# Side-chain replacements in a minibinder against an Arthrobacter 2'-5' RNA ligase family protein

The surface covered by the binder on this Arthrobacter 2'-5' RNA ligase family protein consisted of several strands and the loops around them, rich in arginine and histidine and interspersed with nonpolar side chains. The 82-residue minibinder met it with its first and third helices and both terminal loops. All structures and effects on binding reported here were computed, not measured.

Target sequence: MDAFVVVVFVRPVDPGLVFESSRWPLHITLARFDSAEPLEQFAGRIGPAVESGLGYTVTVGEDDFFGRNGRVHVSLVEPDDRLQGLHERLLDALGPAIHLLSPHHTRSRFRPHISHTVGRLDPGDEVAVRQVSLVDMRPGGDHRFRKVLAVWPQAG

Starting binder sequence: NEKYNAKNYSIEELREALEAQLRALKEYNEEHPGSKTAKRLIKIFTDLLSMTDEEIYAKFDKLFDLYDEVYEVVFGESIYAD

The predicted pose of the binder on its target:
């Protein structure tokens, strides 16, 4: 079963970008899932679900600490109905064949945030929601790396 | 530290997540048969799945830390960092 995440990168990226798992470019995670479905099948459903839900900005809010012992320092994203709708439409499009390893931050419990990886944003900063990216969590079976597989820009 | 309340999670969601952890751990253990950590976590999640709904809810505060531990074993990072 392969592992994927769908994100909004703070700075847009191109398909094929590879990076170390400890050096994620700043991003907002929309969905983290496993699937046995062929990539081309579920990816074909992502574009139509997300492309019309882009073209706005969201605002960085306060800091918080997630995970065991609060070990992950994050910036929260202020609640935004458009971003919430994007998250939910994405999950609907992925459908019942995906597996969520944990019920964290899904649907009504969605808590958009930006982990402080290679830097951070400050409260009040804006993030453009202009494209959505699909990321392979184990390219070549190697969890030390992540690889951008596909990008869906704002519909023209 | 996770800031969730048990009232926001159905027992069906919690059991599905427990099963997902156990599947991921068993796959990892097959690839890494010397992993003592994977074997310990497999026993923990097997025991959790044998509990009543009430017992699972009584352990709610510990579940999400365990999920994050499993995720770090399998993926090398916290789920919140991904």
């Amino acid at each position: 079963m392969d592992a994927f995440v769908v994100v909004v990168f703070v700075r847009p990226v191109d398909p094929g970008l590879v990076f170390e798992s400890s050096r994620w470019p700043l991003h907002i995670t929309l969905a983290r899932f496993d699937s046995a479905e062929p990539l081309e099948q579920f990816a074909g459903r992502i574009g139509p679900a997300v492309e019309s839900g882009l073209g706005y900005t969201v605002t960085v809010g306060e800091d918080d600490f997630f995970g065991r012992n609060g070990r992950v320092h994050v910036s929260l994203v202020e609640p935004d109905d458009r971003l919430q709708g994007l998250h939910e439409r994405l999950l609907d499009a992925l459908g019942p064949a995906i597996h969520l390893l944990s019920p964290h931050h899904t649907r009504s419990r969605f808590r958009p945030h930006i982990s402080h990886t290679v830097g951070r944003l400050d409260p009040g900063d804006e993030v453009a929601v202009r494209q959505v990216s699909l990321v392979d969590m184990r390219p070549g079976g190697d969890h030390r790396f992540r690889k951008v597989l596909a990008v869906w820009p704002q519909a023209g | 530290n996770e800031k969730y309340n048990a009232k926001n999670y159905s027992i069906e969601e919690l059991r599905e997540a427990l099963e997902a952890q156990l599947r991921a751990l068993k796959e990892y253990n097959e690839e890494h048969p010397g992993s003592k950590t994977a074997k310990r976590l497999i026993k923990i999640f097997t025991d959790l799945l044998s509990m009543t709904d009430e017992e699972i809810y009584a352990k709610f505060d510990k579940l999400f830390d365990l999920y994050d531990e499993v995720y770090e074993v399998v993926f090398g990072e916290s789920i919140y960092a991904d």

Each mutant was made from and compared with the running best, initially the starting design.

## 1. p.Tyr80Gln

The model flagged p.Tyr80Gln for a possible large loss of affinity. In the binder's C-terminal loop, Tyr80 had rested against target Phe66, Gly67, Val72, His104 and His105, hydrogen-bonding to His104 and, through its backbone, to His113 and Ser115. The mutant could not be placed reliably, suggesting that glutamine was a poor substitute for the broad aromatic ring.

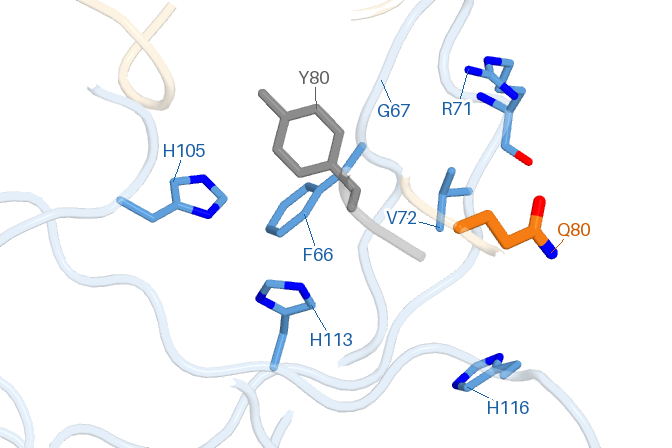
The p.Tyr80Gln mutant laid onto the earlier pose, with the old side chain gray, the new one orange and target residues, including Phe66, Val72 and His105, blue. Dashes in these pictures mark polar contacts in a single prediction; the text counts only contacts that most of the models share.

## 2. p.Tyr80Glu

When the binder carried p.Tyr80Glu, its predicted affinity fell. Glutamate kept the backbone hydrogen bonds, touched target Phe66 and Val72 and hydrogen-bonded to His105, but lost Gly67 and His104. Binder helix 1 also lost packing against target Leu101. The new polar contact apparently could not compensate for the missing ring.

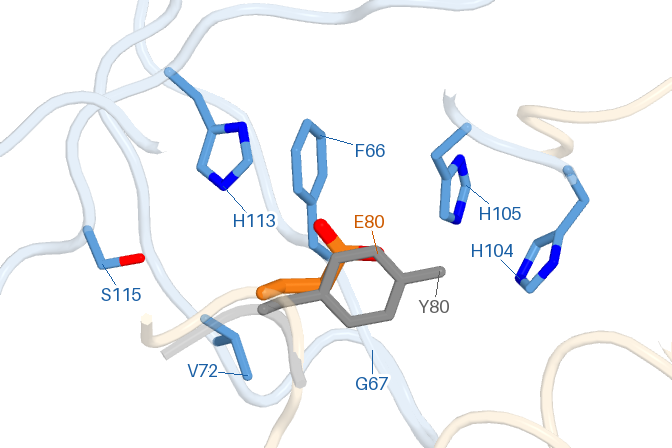
The p.Tyr80Glu replacement with target Phe66, Val72, His104 and His105.

## 3. p.Asp82Val

According to the model, p.Asp82Val likely had little effect on binding. The binder's terminal aspartate had formed a salt bridge with target Arg146 and a hydrogen bond with Trp24. Valine lost both, along with a backbone bond to target His27, but lay against Val5, Trp24 and Met137. Nonpolar packing may have offset the polar losses.

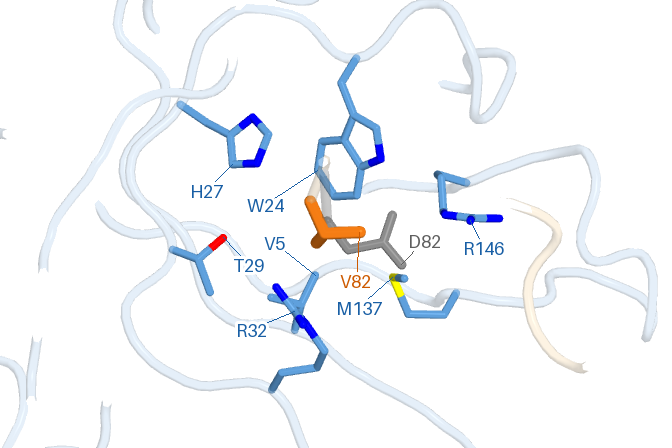
The p.Asp82Val replacement with target Val5, Trp24, Met137 and Arg146.

## 4. p.Asp82Glu

The p.Asp82Glu replacement left modelled binding essentially unchanged. The longer acid preserved the salt bridge to target Arg146 and the hydrogen bonds to Trp24, His27 and Thr29, which plausibly explained the similar result. Binder Tyr80 lost its backbone bond to target His113 without evident net cost.

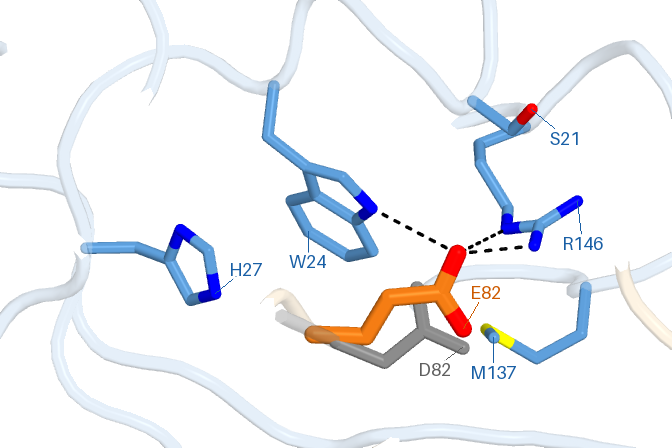
The p.Asp82Glu replacement with target Trp24, His27 and Arg146.

## 5. p.Asn1His

Predicted affinity for the p.Asn1His mutant stayed about the same. The binder's first residue had made no stable target contact, whereas histidine reached target Asn69 and Gly70. A contact from a presumably mobile chain end seemed to add little.

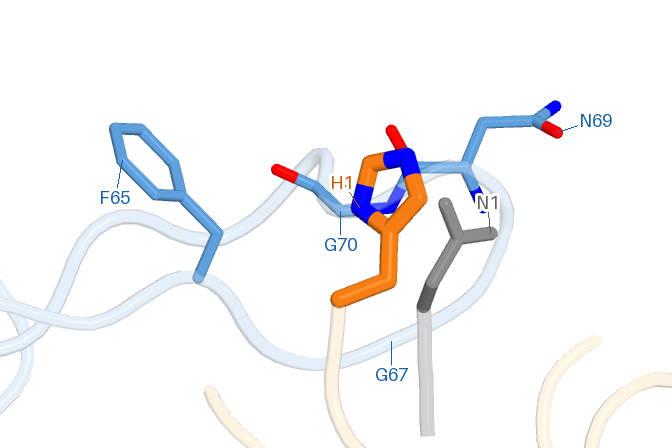
The p.Asn1His replacement with target Asn69 and Gly70.

## 6. p.Phe75His

Introducing p.Phe75His produced no clear shift in computed binding. Phenylalanine in binder helix 3 had contacted target Ala3, Arg32 and Arg138. Histidine instead met target Met137 and formed a backbone hydrogen bond to Arg146. The smaller, more polar ring appeared to find a comparable arrangement.

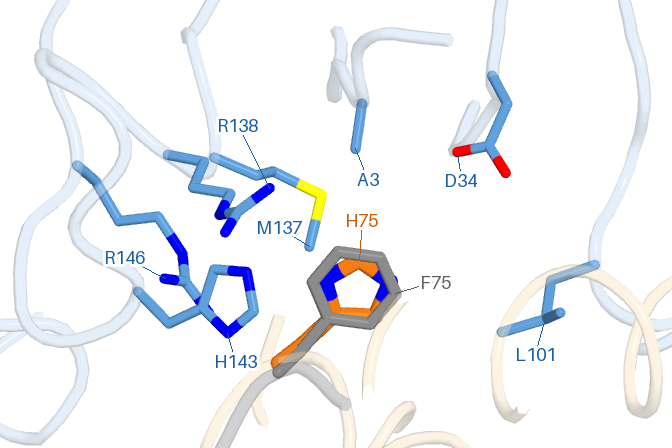
The p.Phe75His replacement with target Ala3, Met137, Arg138 and Arg146.

## 7. p.Tyr80Leu

The prediction for p.Tyr80Leu signalled a possible steep drop in affinity. As with glutamine, no dependable bound arrangement emerged. Hydrophobicity alone therefore seemed insufficient between target Phe66, Val72 and His105. Every replacement at this position had removed both the ring and its hydroxyl, so their contributions could not be separated.

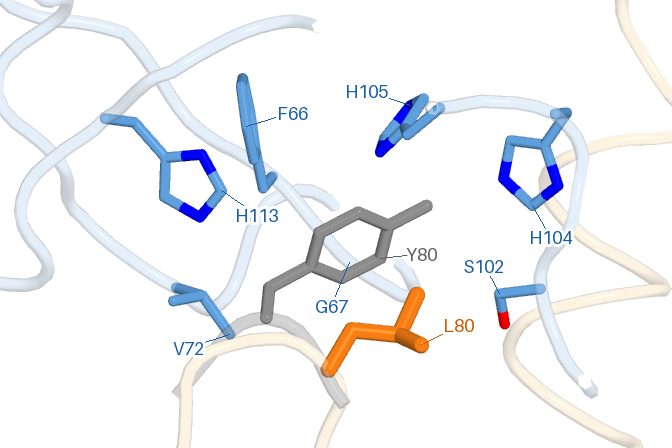
The p.Tyr80Leu replacement with target Phe66, Val72, His104 and His105.

## 8. p.Phe64Gln

With p.Phe64Gln in the binder, affinity was expected to fall. Phenylalanine in helix 3 had covered target Pro103 and His104, while glutamine retained only His104. Binder Tyr67 also lost contact with target Pro103, and binder Tyr80 lost its hydrogen bond to target His104. Aromatic faces pack well against proline, and a flexible amide probably supported this patch less effectively.

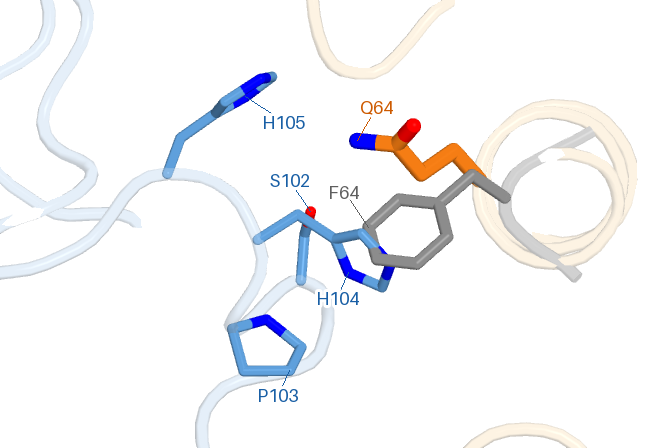
The p.Phe64Gln replacement with target Pro103 and His104.

## 9. p.Ala17Phe

The model indicated that p.Ala17Phe likely diminished binding. Alanine in binder helix 1 had fitted against target Pro103, which phenylalanine only grazed. Binder Ala20 and Gln21 lost their packing against target Leu101, and binder Tyr67 lost target Pro103. The bulky ring probably kept the helix from seating closely.

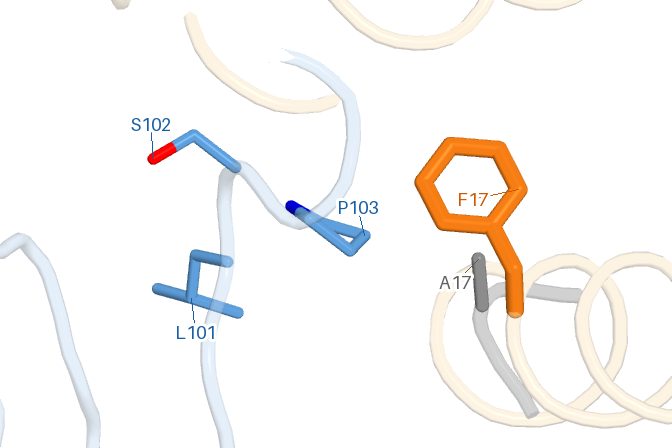
The p.Ala17Phe replacement with target Leu101, Ser102 and Pro103.

## 10. p.Asn8Asp

The p.Asn8Asp replacement strengthened predicted binding. Before and after, this residue of the binder's N-terminal loop formed a backbone hydrogen bond to target Arg109, so the contacts did not explain the gain. A negative charge near the arginine may have helped electrostatically. This mutant replaced the starting design as the running best.

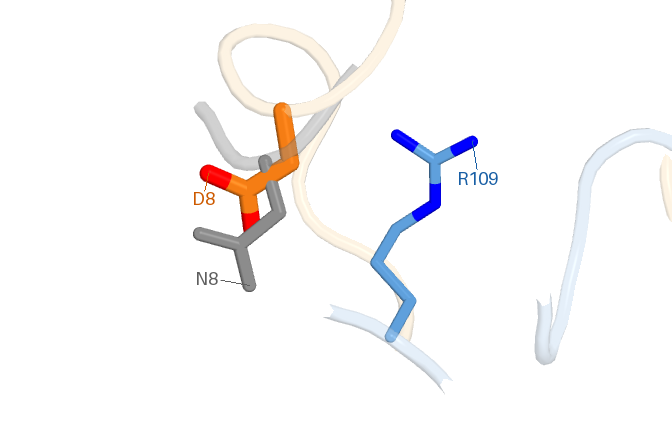
The p.Asn8Asp replacement with target Arg109.

## 11. p.Ile79Thr

Predicted affinity for the p.Ile79Thr mutant went down. In the running best, this isoleucine of the C-terminal loop had leaned on target His104. Threonine traded that contact for a hydrogen bond to target Ser102, while contacts elsewhere rearranged. The bond may not have repaid the lost nonpolar surface, and Ile79 was retained.

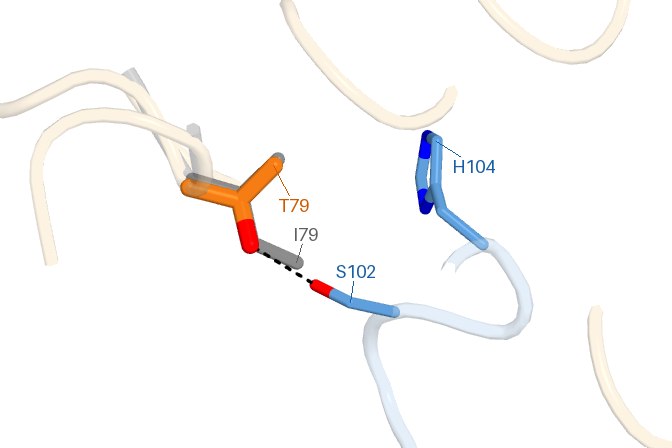
The p.Ile79Thr replacement with target Ser102 and His104.

## 12. p.Asp82Thr

Introducing p.Asp82Thr improved computed binding. Threonine contacted target Val5 and Met137, as valine had, yet kept the backbone bonds to both His27 and Thr29, as the acids had. Binder Glu77 took over the hydrogen bond to target Trp24 and the salt bridge to Arg146. This combination may have set threonine apart, although valine and glutamate had been tested before binder Asp8 was present. The running best became p.Asn8Asp/p.Asp82Thr.

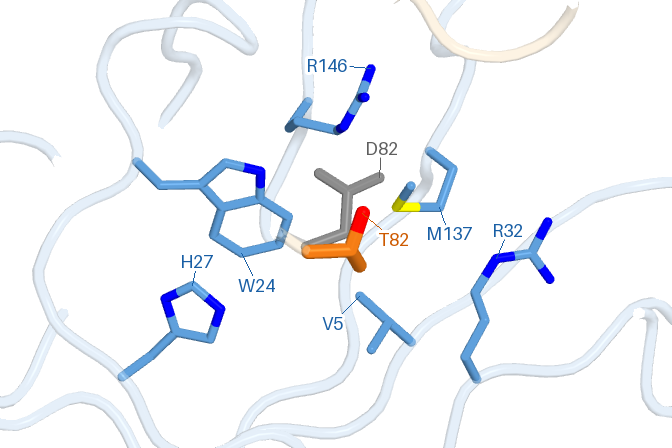
The p.Asp82Thr replacement with target Val5, Trp24, Met137 and Arg146.

## 13. p.Glu72Thr

The model flagged p.Glu72Thr for a possible large gain in affinity. Glutamate in binder helix 3 had formed salt bridges with target Arg68 and Arg71, whereas threonine scarcely reached Arg71. Elsewhere, binder Glu2 moved from target Phe66 to His105, and binder Glu16 engaged target His99 and the Leu100 backbone. Exposed salt bridges often contribute little, but the contacts did not readily explain so large a gain. Thr72 was carried forward.

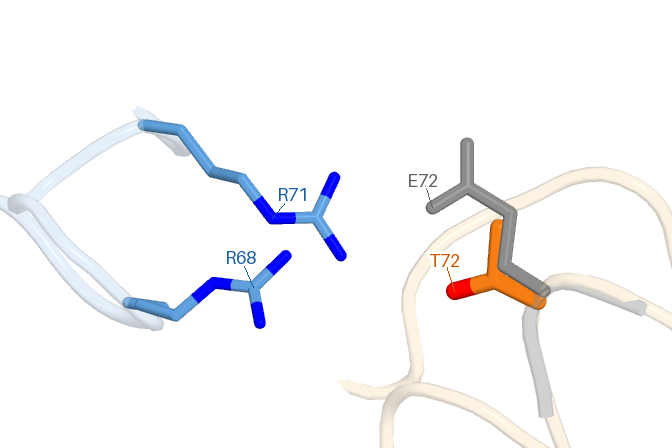
The p.Glu72Thr replacement with target Arg68 and Arg71.

## 14. p.Gln21Asn

Once the binder carried p.Gln21Asn, its predicted affinity rose. Both amides hydrogen-bonded from helix 1 to the backbone of target Leu101. Binder Glu2, Tyr9 and Glu13 gained packing against target Phe66, His104 and Pro103, respectively, although binder Glu16 lost its recent contacts. The shorter side chain may have allowed a closer fit while preserving the bond. Asn21 joined the running best.

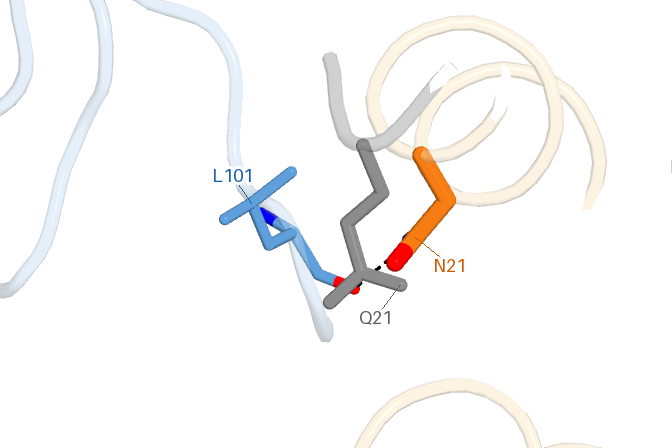
The p.Gln21Asn replacement with target Leu101.

## 15. p.Ala20Leu

By the model's account, p.Ala20Leu likely diminished binding sharply. Alanine in binder helix 1 had sat against target Leu101. Leucine met target His99 instead, and binder Arg23 lost contact with target Met1. As at binder position 17, there appeared to be too little room for a large side chain, and alanine was kept.

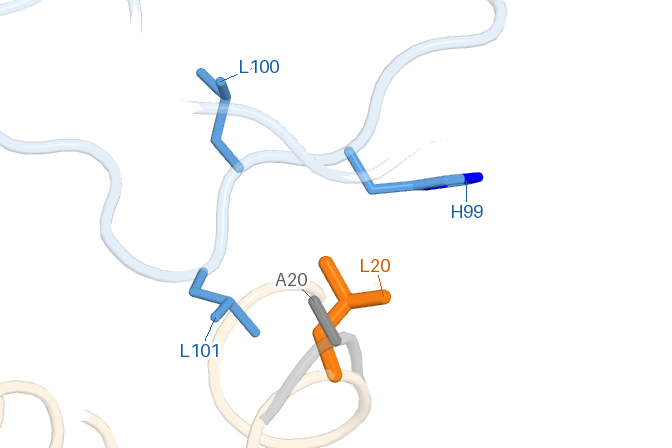
The p.Ala20Leu replacement with target His99, Leu100 and Leu101.

## 16. p.Arg23Leu

The p.Arg23Leu replacement left predicted binding much as it was. Arginine in binder helix 1 had lain against target Met1, which leucine only brushed. This contact with the target's chain end seemed dispensable, and the running best stood.

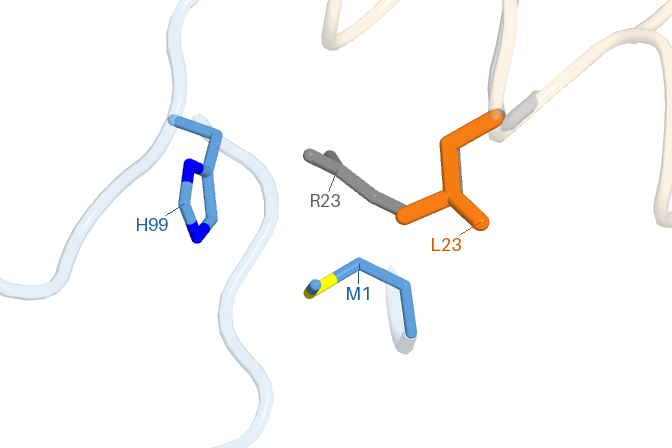
The p.Arg23Leu replacement with target Met1 and His99.

## 17. p.Tyr9Phe

Predicted affinity for the p.Tyr9Phe mutant held roughly steady. Either ring in the binder's N-terminal loop contacted target Pro103, His104 and Arg109, suggesting that the hydroxyl added little. The replacement was not carried forward.

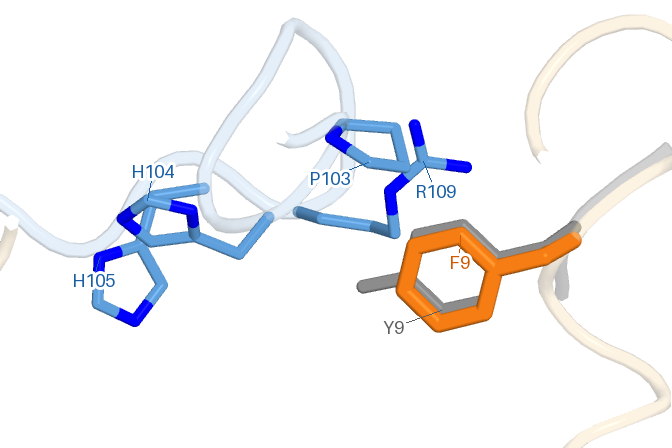
The p.Tyr9Phe replacement with target Pro103, His104 and Arg109.

## The best design and the preferences of the target

The best design overall was p.Asn8Asp/p.Gln21Asn/p.Glu72Thr/p.Asp82Thr. Its interface was modelled with confidence, and its predicted binding was far better than that of the starting design.

Final binder sequence: NEKYNAKDYSIEELREALEANLRALKEYNEEHPGSKTAKRLIKIFTDLLSMTDEEIYAKFDKLFDLYDEVYTVVFGESIYAT

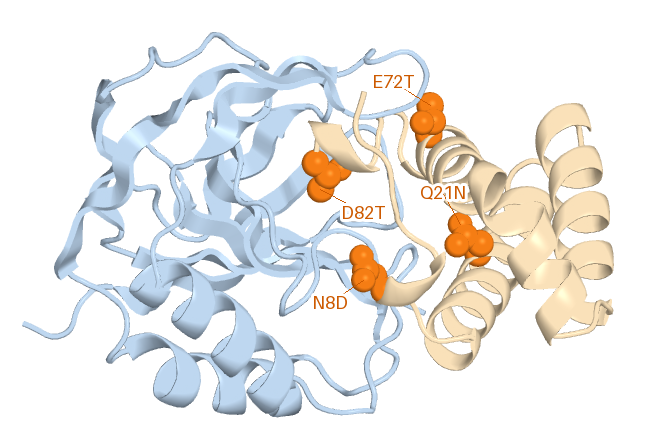
The final complex, with the target pale blue, the binder pale orange and side chains differing from the start shown as orange spheres.

The predictions favored a binder that fitted closely around the target loop from Leu101 to His105. On the binder, this meant aromatic Tyr80 and Phe64, nonpolar Ile79, small alanines at positions 17 and 20, and a short amide at 21 to meet the target backbone. They also favored aspartate at binder position 8, near target Arg109, and threonine at binder positions 72 and 82. In the final model, the former threonine hydrogen-bonded to target Arg71, while the latter combined nonpolar packing with backbone bonds to a target strand.

Binder positions 1, 9, 23 and 75 tolerated the replacement tried at each. The predictions argued against replacing binder Tyr80, making positions 64 or 79 polar, or adding bulk at 17 or 20. Despite the target's many arginines, they did not favor keeping an acid merely because it formed a salt bridge.